The surface that the binder covered on this bacterial methylated-DNA--protein-cysteine methyltransferase, a DNA repair enzyme, was made of several helices and nearby loops. It presented a number of arginines, some aromatic and aliphatic side chains, and stretches of exposed backbone.

The target's sequence was: MKNAQPETLTLTLTLDRIATPVGEVLLVTDADGAVRALDFVDFEPRMMRLLGRHAPAATLVPGRTPEAVRGAVERYFAGDARALDGLVVKTAGTAFQTAVWAALRAIPAGQTRSYGQLAAAVGSPKAVRAAGLANGQNPVALIVPCHRVIGANGTLTGYAGGLERKRWLLAHEGVQSSPVGGGGPRSGGGGRTRTPSLR

The starting design was an 80-residue helical minibinder: MSEEERERPLDEAEVANLWFDYVLRRRGLGESVMDDPDLADEVHELIEELARRHPLRTVADVLRQSPELREIYERFRREQ

Computed backbone of the complex, before any changes:
């Protein structure tokens, strides 16, 4: 039997814009207040591509995010790093992607994971590269906290919202930064604490 | 390689890892591709297209697909 609920067939989603310390965010919610997408305004084309894959029948209309959702975003940026934990998220990915995104939501604010740890958490410890790609395909930035995944060597790896935003978010959440700065080849090699990296 | 090993099924994540290395090798890219979200998206789309066009259900499928993919698979076996 097809799952032909009216919302699924003629889904109308609300697109809102919220000013934050890291730039304007685009927030997409359904009629029940579930978050369907979140991205930064300078990545709107990427957000629209992802949303088109996961909700191809949806109609986006400008509007205001429900106050419970908007307020949670505002509280997060005001210093309550756990304010987003209770928001309802609805995504539509492959089984593997969905497992990775669920594992991301299990990472507490203030902590990080490597891609290898993420792959292990979803029962596929050999699939480090696939887990990294699924992390990057996350359609709901912040709330599904892909920014909490870093390289095994301690380097900040890619983030769809940019590395400066990733650095800001981690510091905002109380993640202690490495004394050697941003890591990578130019950091003077102080990252000798890294060993088995993506494996 | 034994008949049983050639018949071993591959899961989605294993197939994606094989195609990931294949794409990186063919494009001359390194692991730093994950530091560039636009490039990572492009690689992801290539992997999905390759997986659709060339299903890899078992190890035998990998061995038949190409010399490069066979070599990648054999490397993965050694590294475990």
């Amino acid at each position: 039997m097809k799952n032909a609920q009216p919302e699924t067939l003629t889904l109308t989603l609300t697109l809102d814009r919220i000013a934050t310390p890291v730039g304007e965010v685009l927030l997409v919610t359904d009629a029940d207040g579930a978050v369907r997408a979140l991205d930064f305004v300078d990545f709107e084309p990427r957000m629209m591509r992802l949303l088109g894959r996961h909700a191809p029948a949806a109609t986006l209309v400008p509007g205001r995010t429900p106050e419970a959702v908007r307020g949670a975003v505002e509280r997060y940026f005001a210093g309550d790093a756990r304010a987003l934990d209770g928001l309802v998220v609805k995504t539509a990915g492959t089984a593997f992607q969905t497992a990775v995104w669920a594992a991301l939501r299990a990472i507490p604010a203030g902590q990080t994971r490597s891609y290898g740890q993420l792959a292990a958490a979803v029962g596929s410890p050999k699939a480090v590269r696939a887990a990294g790609l699924a992390n990057g395909q996350n359609p709901v930035a912040l709330i599904v906290p892909c920014h909490r995944v870093i390289g095994a060597n301690g380097t900040l790896t890619g983030y769809a919202g940019g590395l400066e935003r990733k650095r800001w978010l981690l510091a905002h959440e109380g993640v202690q930064s490495s004394p050697v700065g941003g890591g990578g080849p130019r950091s003077g090699g102080g990252g000798r604490t890294r060993t088995p990296s993506l494996r | 390689m034994s008949e049983e090993e050639r018949e071993r099924p591959l899961d989605e994540a294993e197939v994606a890892n094989l195609w990931f290395d294949y794409v990186l090798r063919r494009r001359g890219l390194g692991e730093s591709v994950m530091d560039d979200p636009d490039l990572a998206d492009e690689v992801h789309e290539l992997i999905e297209e390759l997986a659709r066009r060339h299903p890899l259900r078992t190890v035998a499928d990998v061995l038949r697909q190409s010399p490069e993919l066979r070599e990648i698979y054999e490397r993965f076996r050694r590294e475990q």

Every structure and binding effect described here was predicted, and none was measured. Each variant carried one swap in the binder and was compared with the reference, meaning the best design up to that point.

E to L at position 12 was expected to reduce affinity. From the binder's second helix, E12 had hydrogen-bonded to the target's T94 and rested against F96. The leucine variant could not be placed reliably on the target, so its contacts were unknown. Leucine has no polar tip to offer a threonine hydroxyl, which may have been the difficulty.

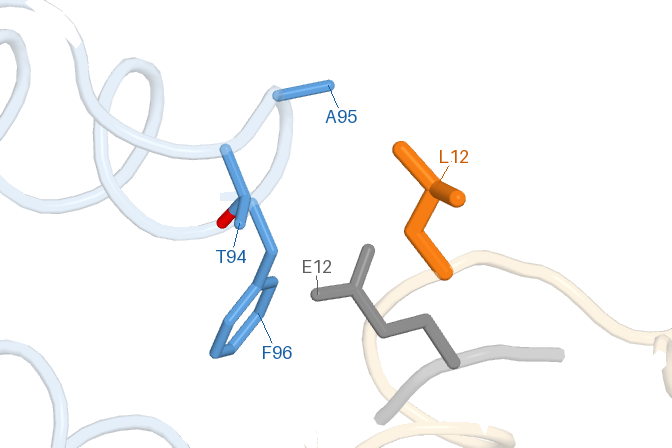
E to L at position 12, with the old side chain in gray, the new one in orange and target residues T94, A95 and F96 in blue. Here and below, any dashes link polar atoms that lie close in one sampled model; the text counts only contacts that most of the models share.

For A to M at position 16, the predicted effect was positive, and the variant became the reference. The alanine, also in the second helix, had only grazed the target's A130, and methionine did no more despite its longer nonpolar side chain. The contacts did not explain the gain.

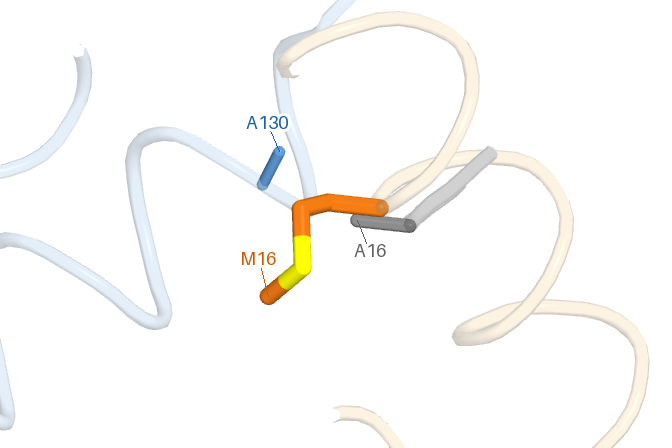
A to M at position 16, beside the target's A130.

N to W at position 17 was expected to give a much weaker binder. N17, in the second helix, had lain against the target's A127 and hydrogen-bonded to the backbone of K126 and A130. No dependable bound structure emerged with tryptophan. A bulky indole probably could neither fit so close to the target's main chain nor reproduce the bonding of an amide.

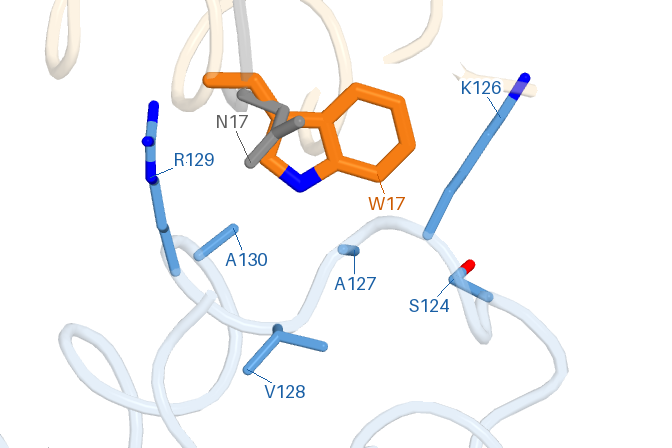
N to W at position 17, with target residues S124 and K126 through A130.

D to L at position 41, in the fourth helix, had a negative predicted effect. The aspartate had formed salt bridges with the target's R46 and R49 and a hydrogen bond with Q137, whereas leucine merely leaned on R49. Elsewhere, the binder's H44 gained contact with the target's L133, and its E45 paired with R49. These additions apparently did not make up for removing a carboxylate from between the arginines.

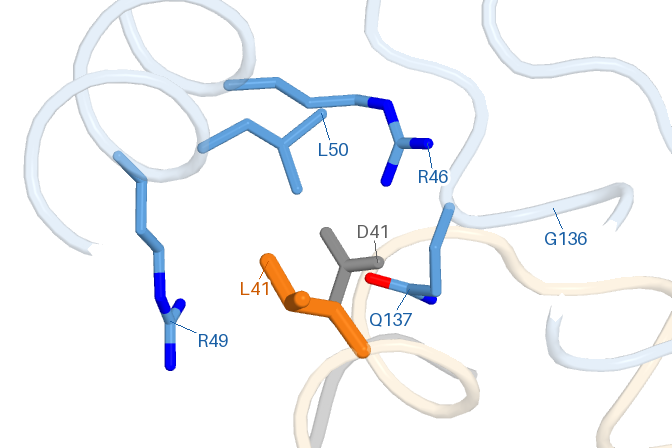
D to L at position 41, among target residues including R46, R49 and Q137.

With E to Q at position 45, a turn further along that helix, the design was expected to be a weaker binder. E45 had only brushed the target's R53 in the reference, and glutamine settled against it. Meanwhile the binder's D41 gained a salt bridge to R53 and lost the one to R46. The cost may have come from that rearrangement, or from having less negative charge opposite a basic patch.

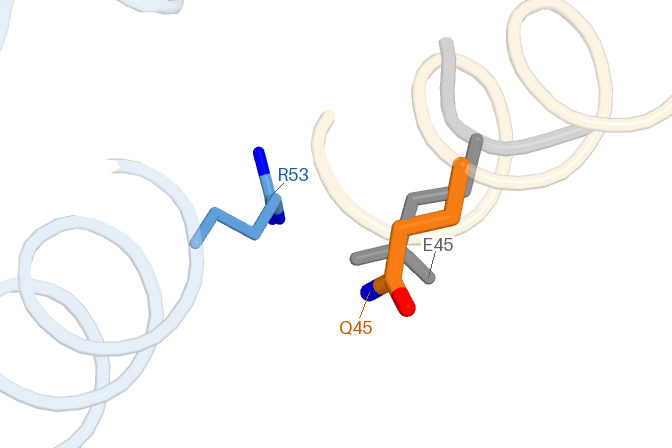
E to Q at position 45, opposite the target's R53.

N to Q at position 17 was expected to enhance affinity greatly. Where asparagine had bonded to the target's backbone at K126 and A130, glutamine did so at V128, R129 and A130, keeping the contact with A127 and also lying against R129. The extra methylene seemed to bring the amide to the start of a target helix, where backbone NH groups typically lack partners within the helix. Other contacts appeared too: the binder's D11 bonded to the target's S124, its H44 met L133, and the backbone of its R77 bonded to K126. This variant, carrying M16 and Q17, became the reference.

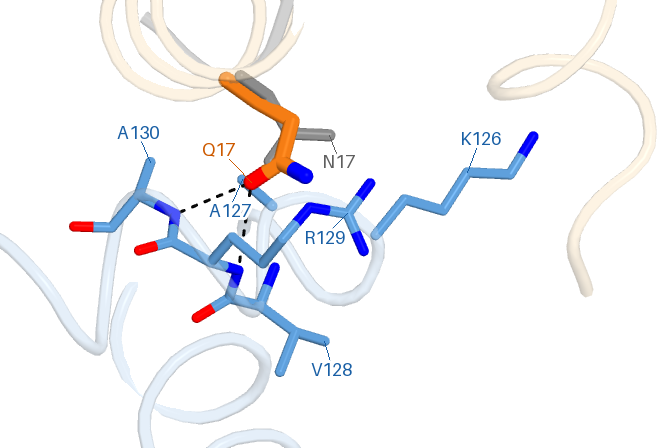
N to Q at position 17, alongside target residues K126 through A130.

P to Y at position 37 left predicted affinity about the same. The proline, in the fourth helix, had touched the target's R46 and A160. Tyrosine kept both and spread over G136, G158 and Y159 as well. Covering more surface brought no evident benefit, and the reference kept its proline.

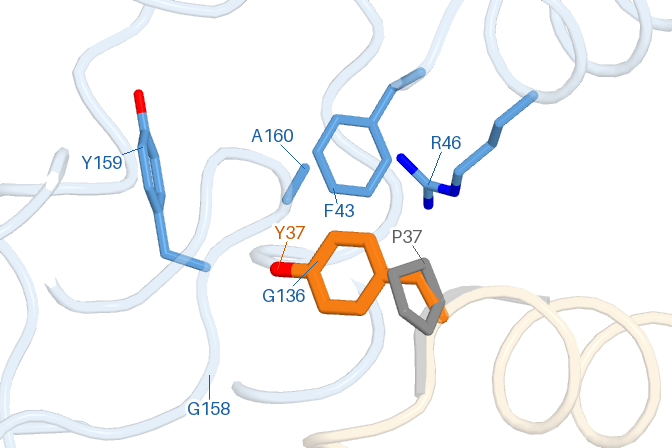
P to Y at position 37, near target residues R46, G136 and G158 through A160.

The predicted effect of E to M at position 12 was negative. Methionine preserved the packing against the target's A95 and F96 but lost the glutamate's hydrogen bonds to T94 and the F96 backbone. The binder's M16 and H44 picked up packing contacts with F96 and Q97 respectively, while its D11 let go of S124. Together with the leucine variant, this suggested that nonpolar contact could not replace a hydrogen-bond acceptor here.

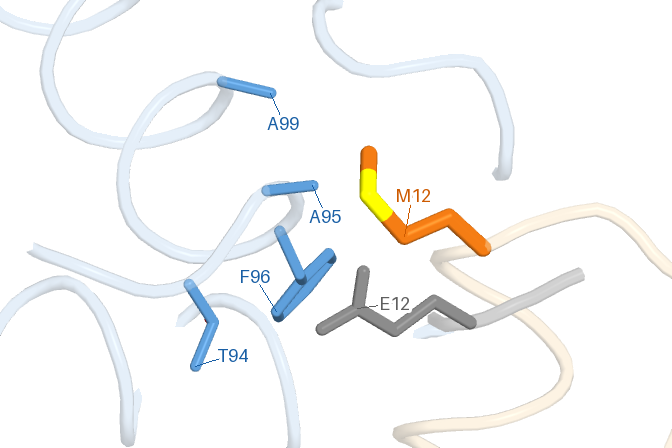
E to M at position 12, with the target's T94, A95, F96 and A99.

Q to D at position 17 was expected to reduce affinity. Aspartate still touched the target's A127 and bonded to the backbone of A130, but no longer engaged V128 or R129. The binder's F76 and R77 also lost their contacts with the target's K126, and its D11 lost the bond to S124. Like asparagine, aspartate is a methylene shorter than glutamine, and it probably lacked the reach.

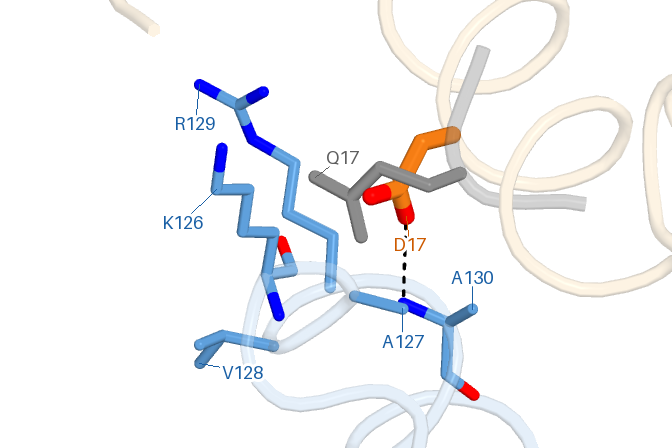
Q to D at position 17, beside target residues K126 through A130.

A to I at position 13 had a strongly negative predicted effect. This alanine in the second helix had sat against the ring of the target's F96. The isoleucine variant's position on the target was too uncertain for contacts to be read. A plausible cause was crowding, with a branched side chain entering a space suited to a methyl group.

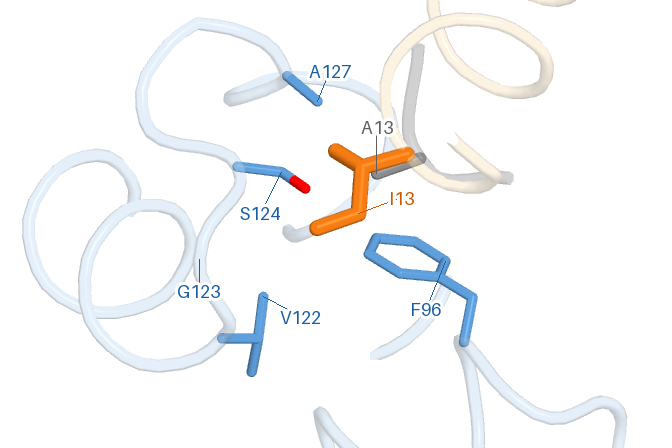
A to I at position 13, with the variant laid onto the earlier design's pose near target residues F96, S124 and A127.

H to W at position 44 was expected to make little difference to affinity. From the fourth helix, histidine had hydrogen-bonded to the target's Q97 and lain against L133 and Q137. Tryptophan gave up the bond but made contact with F96, Q97, L133 and Q137. The wider packing may have offset the loss, or the position may simply have contributed little. The swap was not kept.

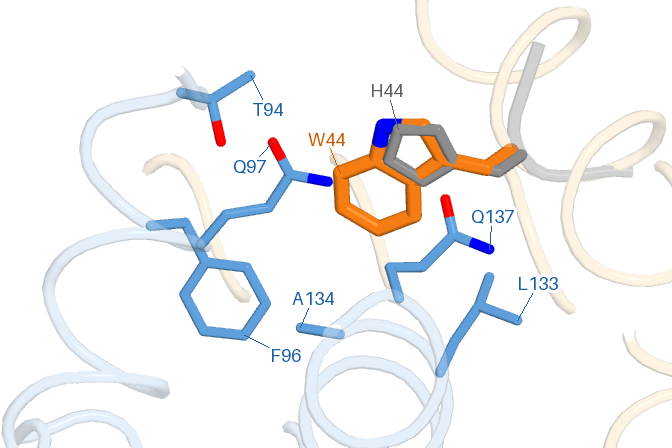
H to W at position 44, among the target's F96, Q97, L133 and Q137.

H to A at position 44 likewise had a roughly neutral predicted effect. Alanine still touched the target's L133 and Q137, and the binder's E48 took over hydrogen bonding to Q97, although its E12 lost the bond to T94. Since both a large and a small replacement were tolerated, the histidine side chain appeared dispensable, though it stayed in the reference.

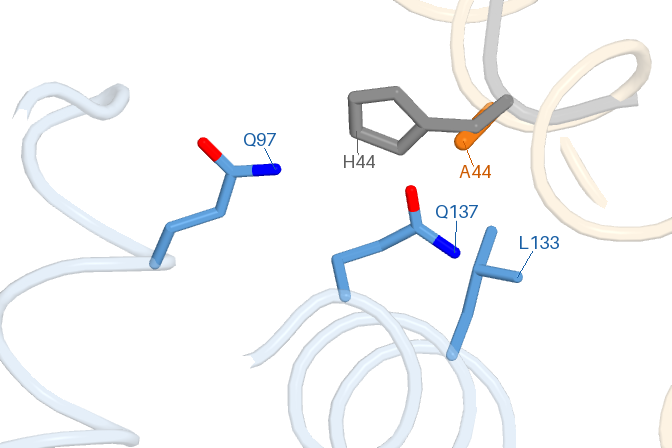
H to A at position 44, with target residues Q97, L133 and Q137.

After E to D at position 14, the design was expected to bind about as well as the reference, which was retained. This second-helix glutamate had made only glancing contact with the target's A127, and aspartate made none that persisted. Shortening a peripheral side chain while keeping its charge presumably disturbed little.

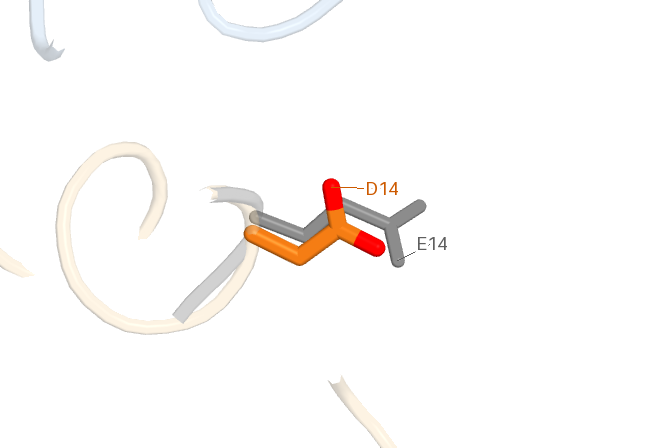
E to D at position 14, with no target residue close enough to be drawn.

A to W at position 13 was expected to reduce affinity sharply. Tryptophan kept the alanine's contact with the target's F96, extended to S124, K126 and A127, and hydrogen-bonded to S124. Yet the binder's D11 lost its own bond to S124, its H44 left L133, and its R77 backbone released K126. Those scattered losses suggested that the large ring had shifted the binder on the target. As with isoleucine, added bulk seemed unwelcome here, even when it made new local contacts.

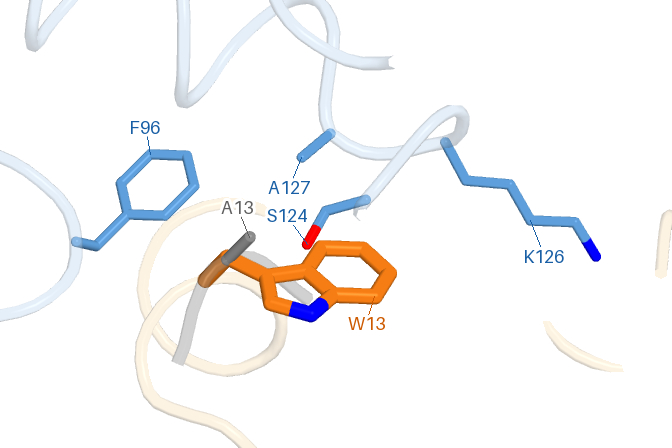
A to W at position 13, with the target's F96, S124, K126 and A127.

D to S at position 21 was expected to yield a weaker binder. The aspartate, in the second helix, had formed a salt bridge with the target's R129, and serine retained only a hydrogen bond to it. A neutral hydroxyl lacks the charge attraction that a carboxylate has for arginine, which probably accounted for the difference.

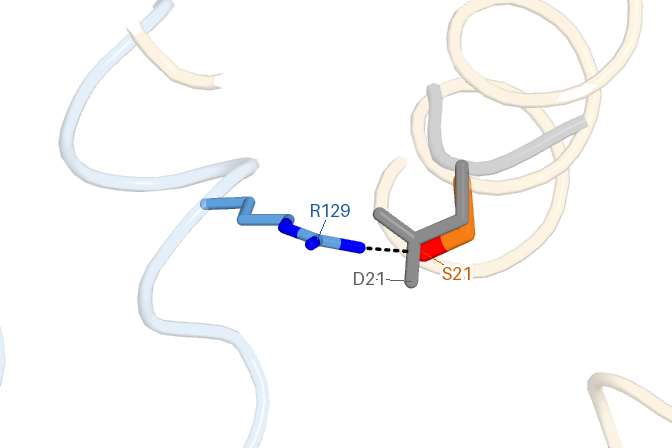
D to S at position 21, facing the target's R129.

A to Q at position 40 was expected to enhance affinity, and it joined M16 and Q17 in the reference. In the fourth helix, alanine had skimmed the target's L133 and Q137, and glutamine touched G132, L133 and G136 just as lightly. Nearby, the backbone of the binder's M34 took over from its D35 in bonding to the backbone of the target's G158. M34 also lost contact with L133, and the binder's D11 with S124. A small resettling against the G158 loop may have helped, but the glutamine's own contacts offered no clear explanation.

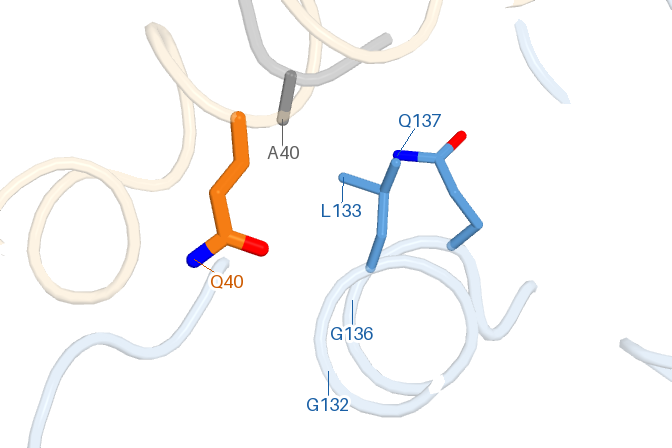
A to Q at position 40, near target residues G132, L133, G136 and Q137.

For M to Y at position 34, in the third helix, the predicted effect was negative. Methionine had nestled against the target's Y115 and G132 while its backbone bonded to G158, and tyrosine kept only the G132 contact. The binder's D35 regained its bond to G158, but its E31 lost a salt bridge to R129. The rigid ring probably could not follow the contour that the flexible methionine had fitted.

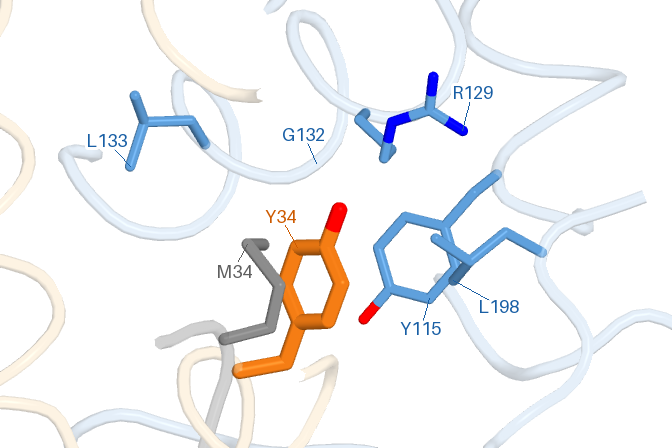
M to Y at position 34, with target residues including Y115, R129 and G132.

Q to K at position 80 produced no appreciable change in predicted affinity and was not carried forward. At the binder's C-terminus, outside the helices, glutamine had scarcely reached the target's K126, and lysine found no lasting partner. The added charge likely lay too far out to matter.

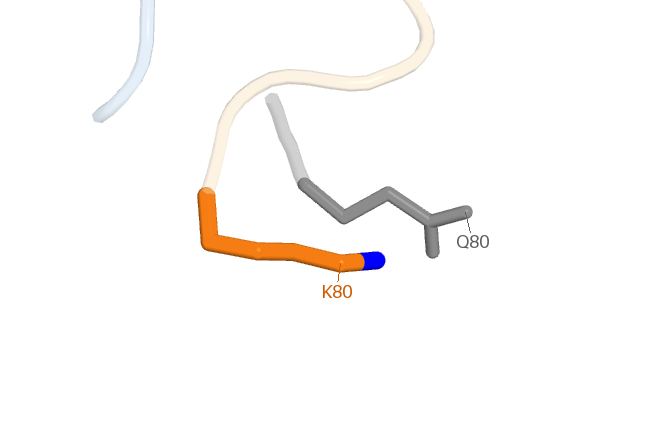
Q to K at position 80, with the old binder laid onto the new pose and no target residue near enough to be drawn.

The best design overall combined A to M at position 16, N to Q at position 17 and A to Q at position 40. It was expected to be a much stronger binder than the starting design, and its interface was predicted with confidence.

Its sequence was: MSEEERERPLDEAEVMQLWFDYVLRRRGLGESVMDDPDLQDEVHELIEELARRHPLRTVADVLRQSPELREIYERFRREQ

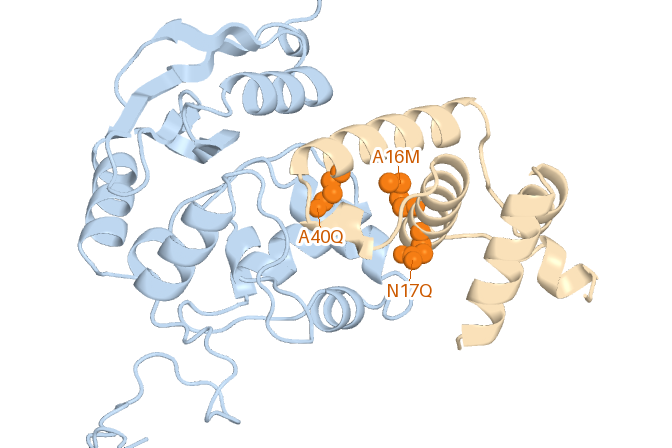
The whole final complex, with the target in pale blue, the binder in pale orange and the side chains that differ from the start as orange spheres.

On this target, the predictions favored polar groups that could reach exposed backbone. The clearest case was glutamine at binder position 17, bonded to the main chain of the target's V128, R129 and A130, where shorter side chains and tryptophan all fared worse. Beside the target's T94 and F96, they favored glutamate at position 12 and a small residue, alanine, at 13. They also favored acidic groups opposite the arginines: in the final design, the binder's D21 and E31 paired with R129, its D41 with R46 and R49, and its E48 with R53, although positions 31 and 48 were never varied.

Nonpolar packing came from a flexible methionine at binder position 34, against the target's Y115 and G132, and from the binder's untested F20, against R129 and L133. Methionine at 16 and glutamine at 40 were preferred for less clear reasons, while positions 14, 37, 44 and 80 tolerated the swaps tried. The predictions weighed against removing the negative charge at 12, 21, 41 or 45, adding bulk at 13, and placing a large aromatic ring at 17 or 34.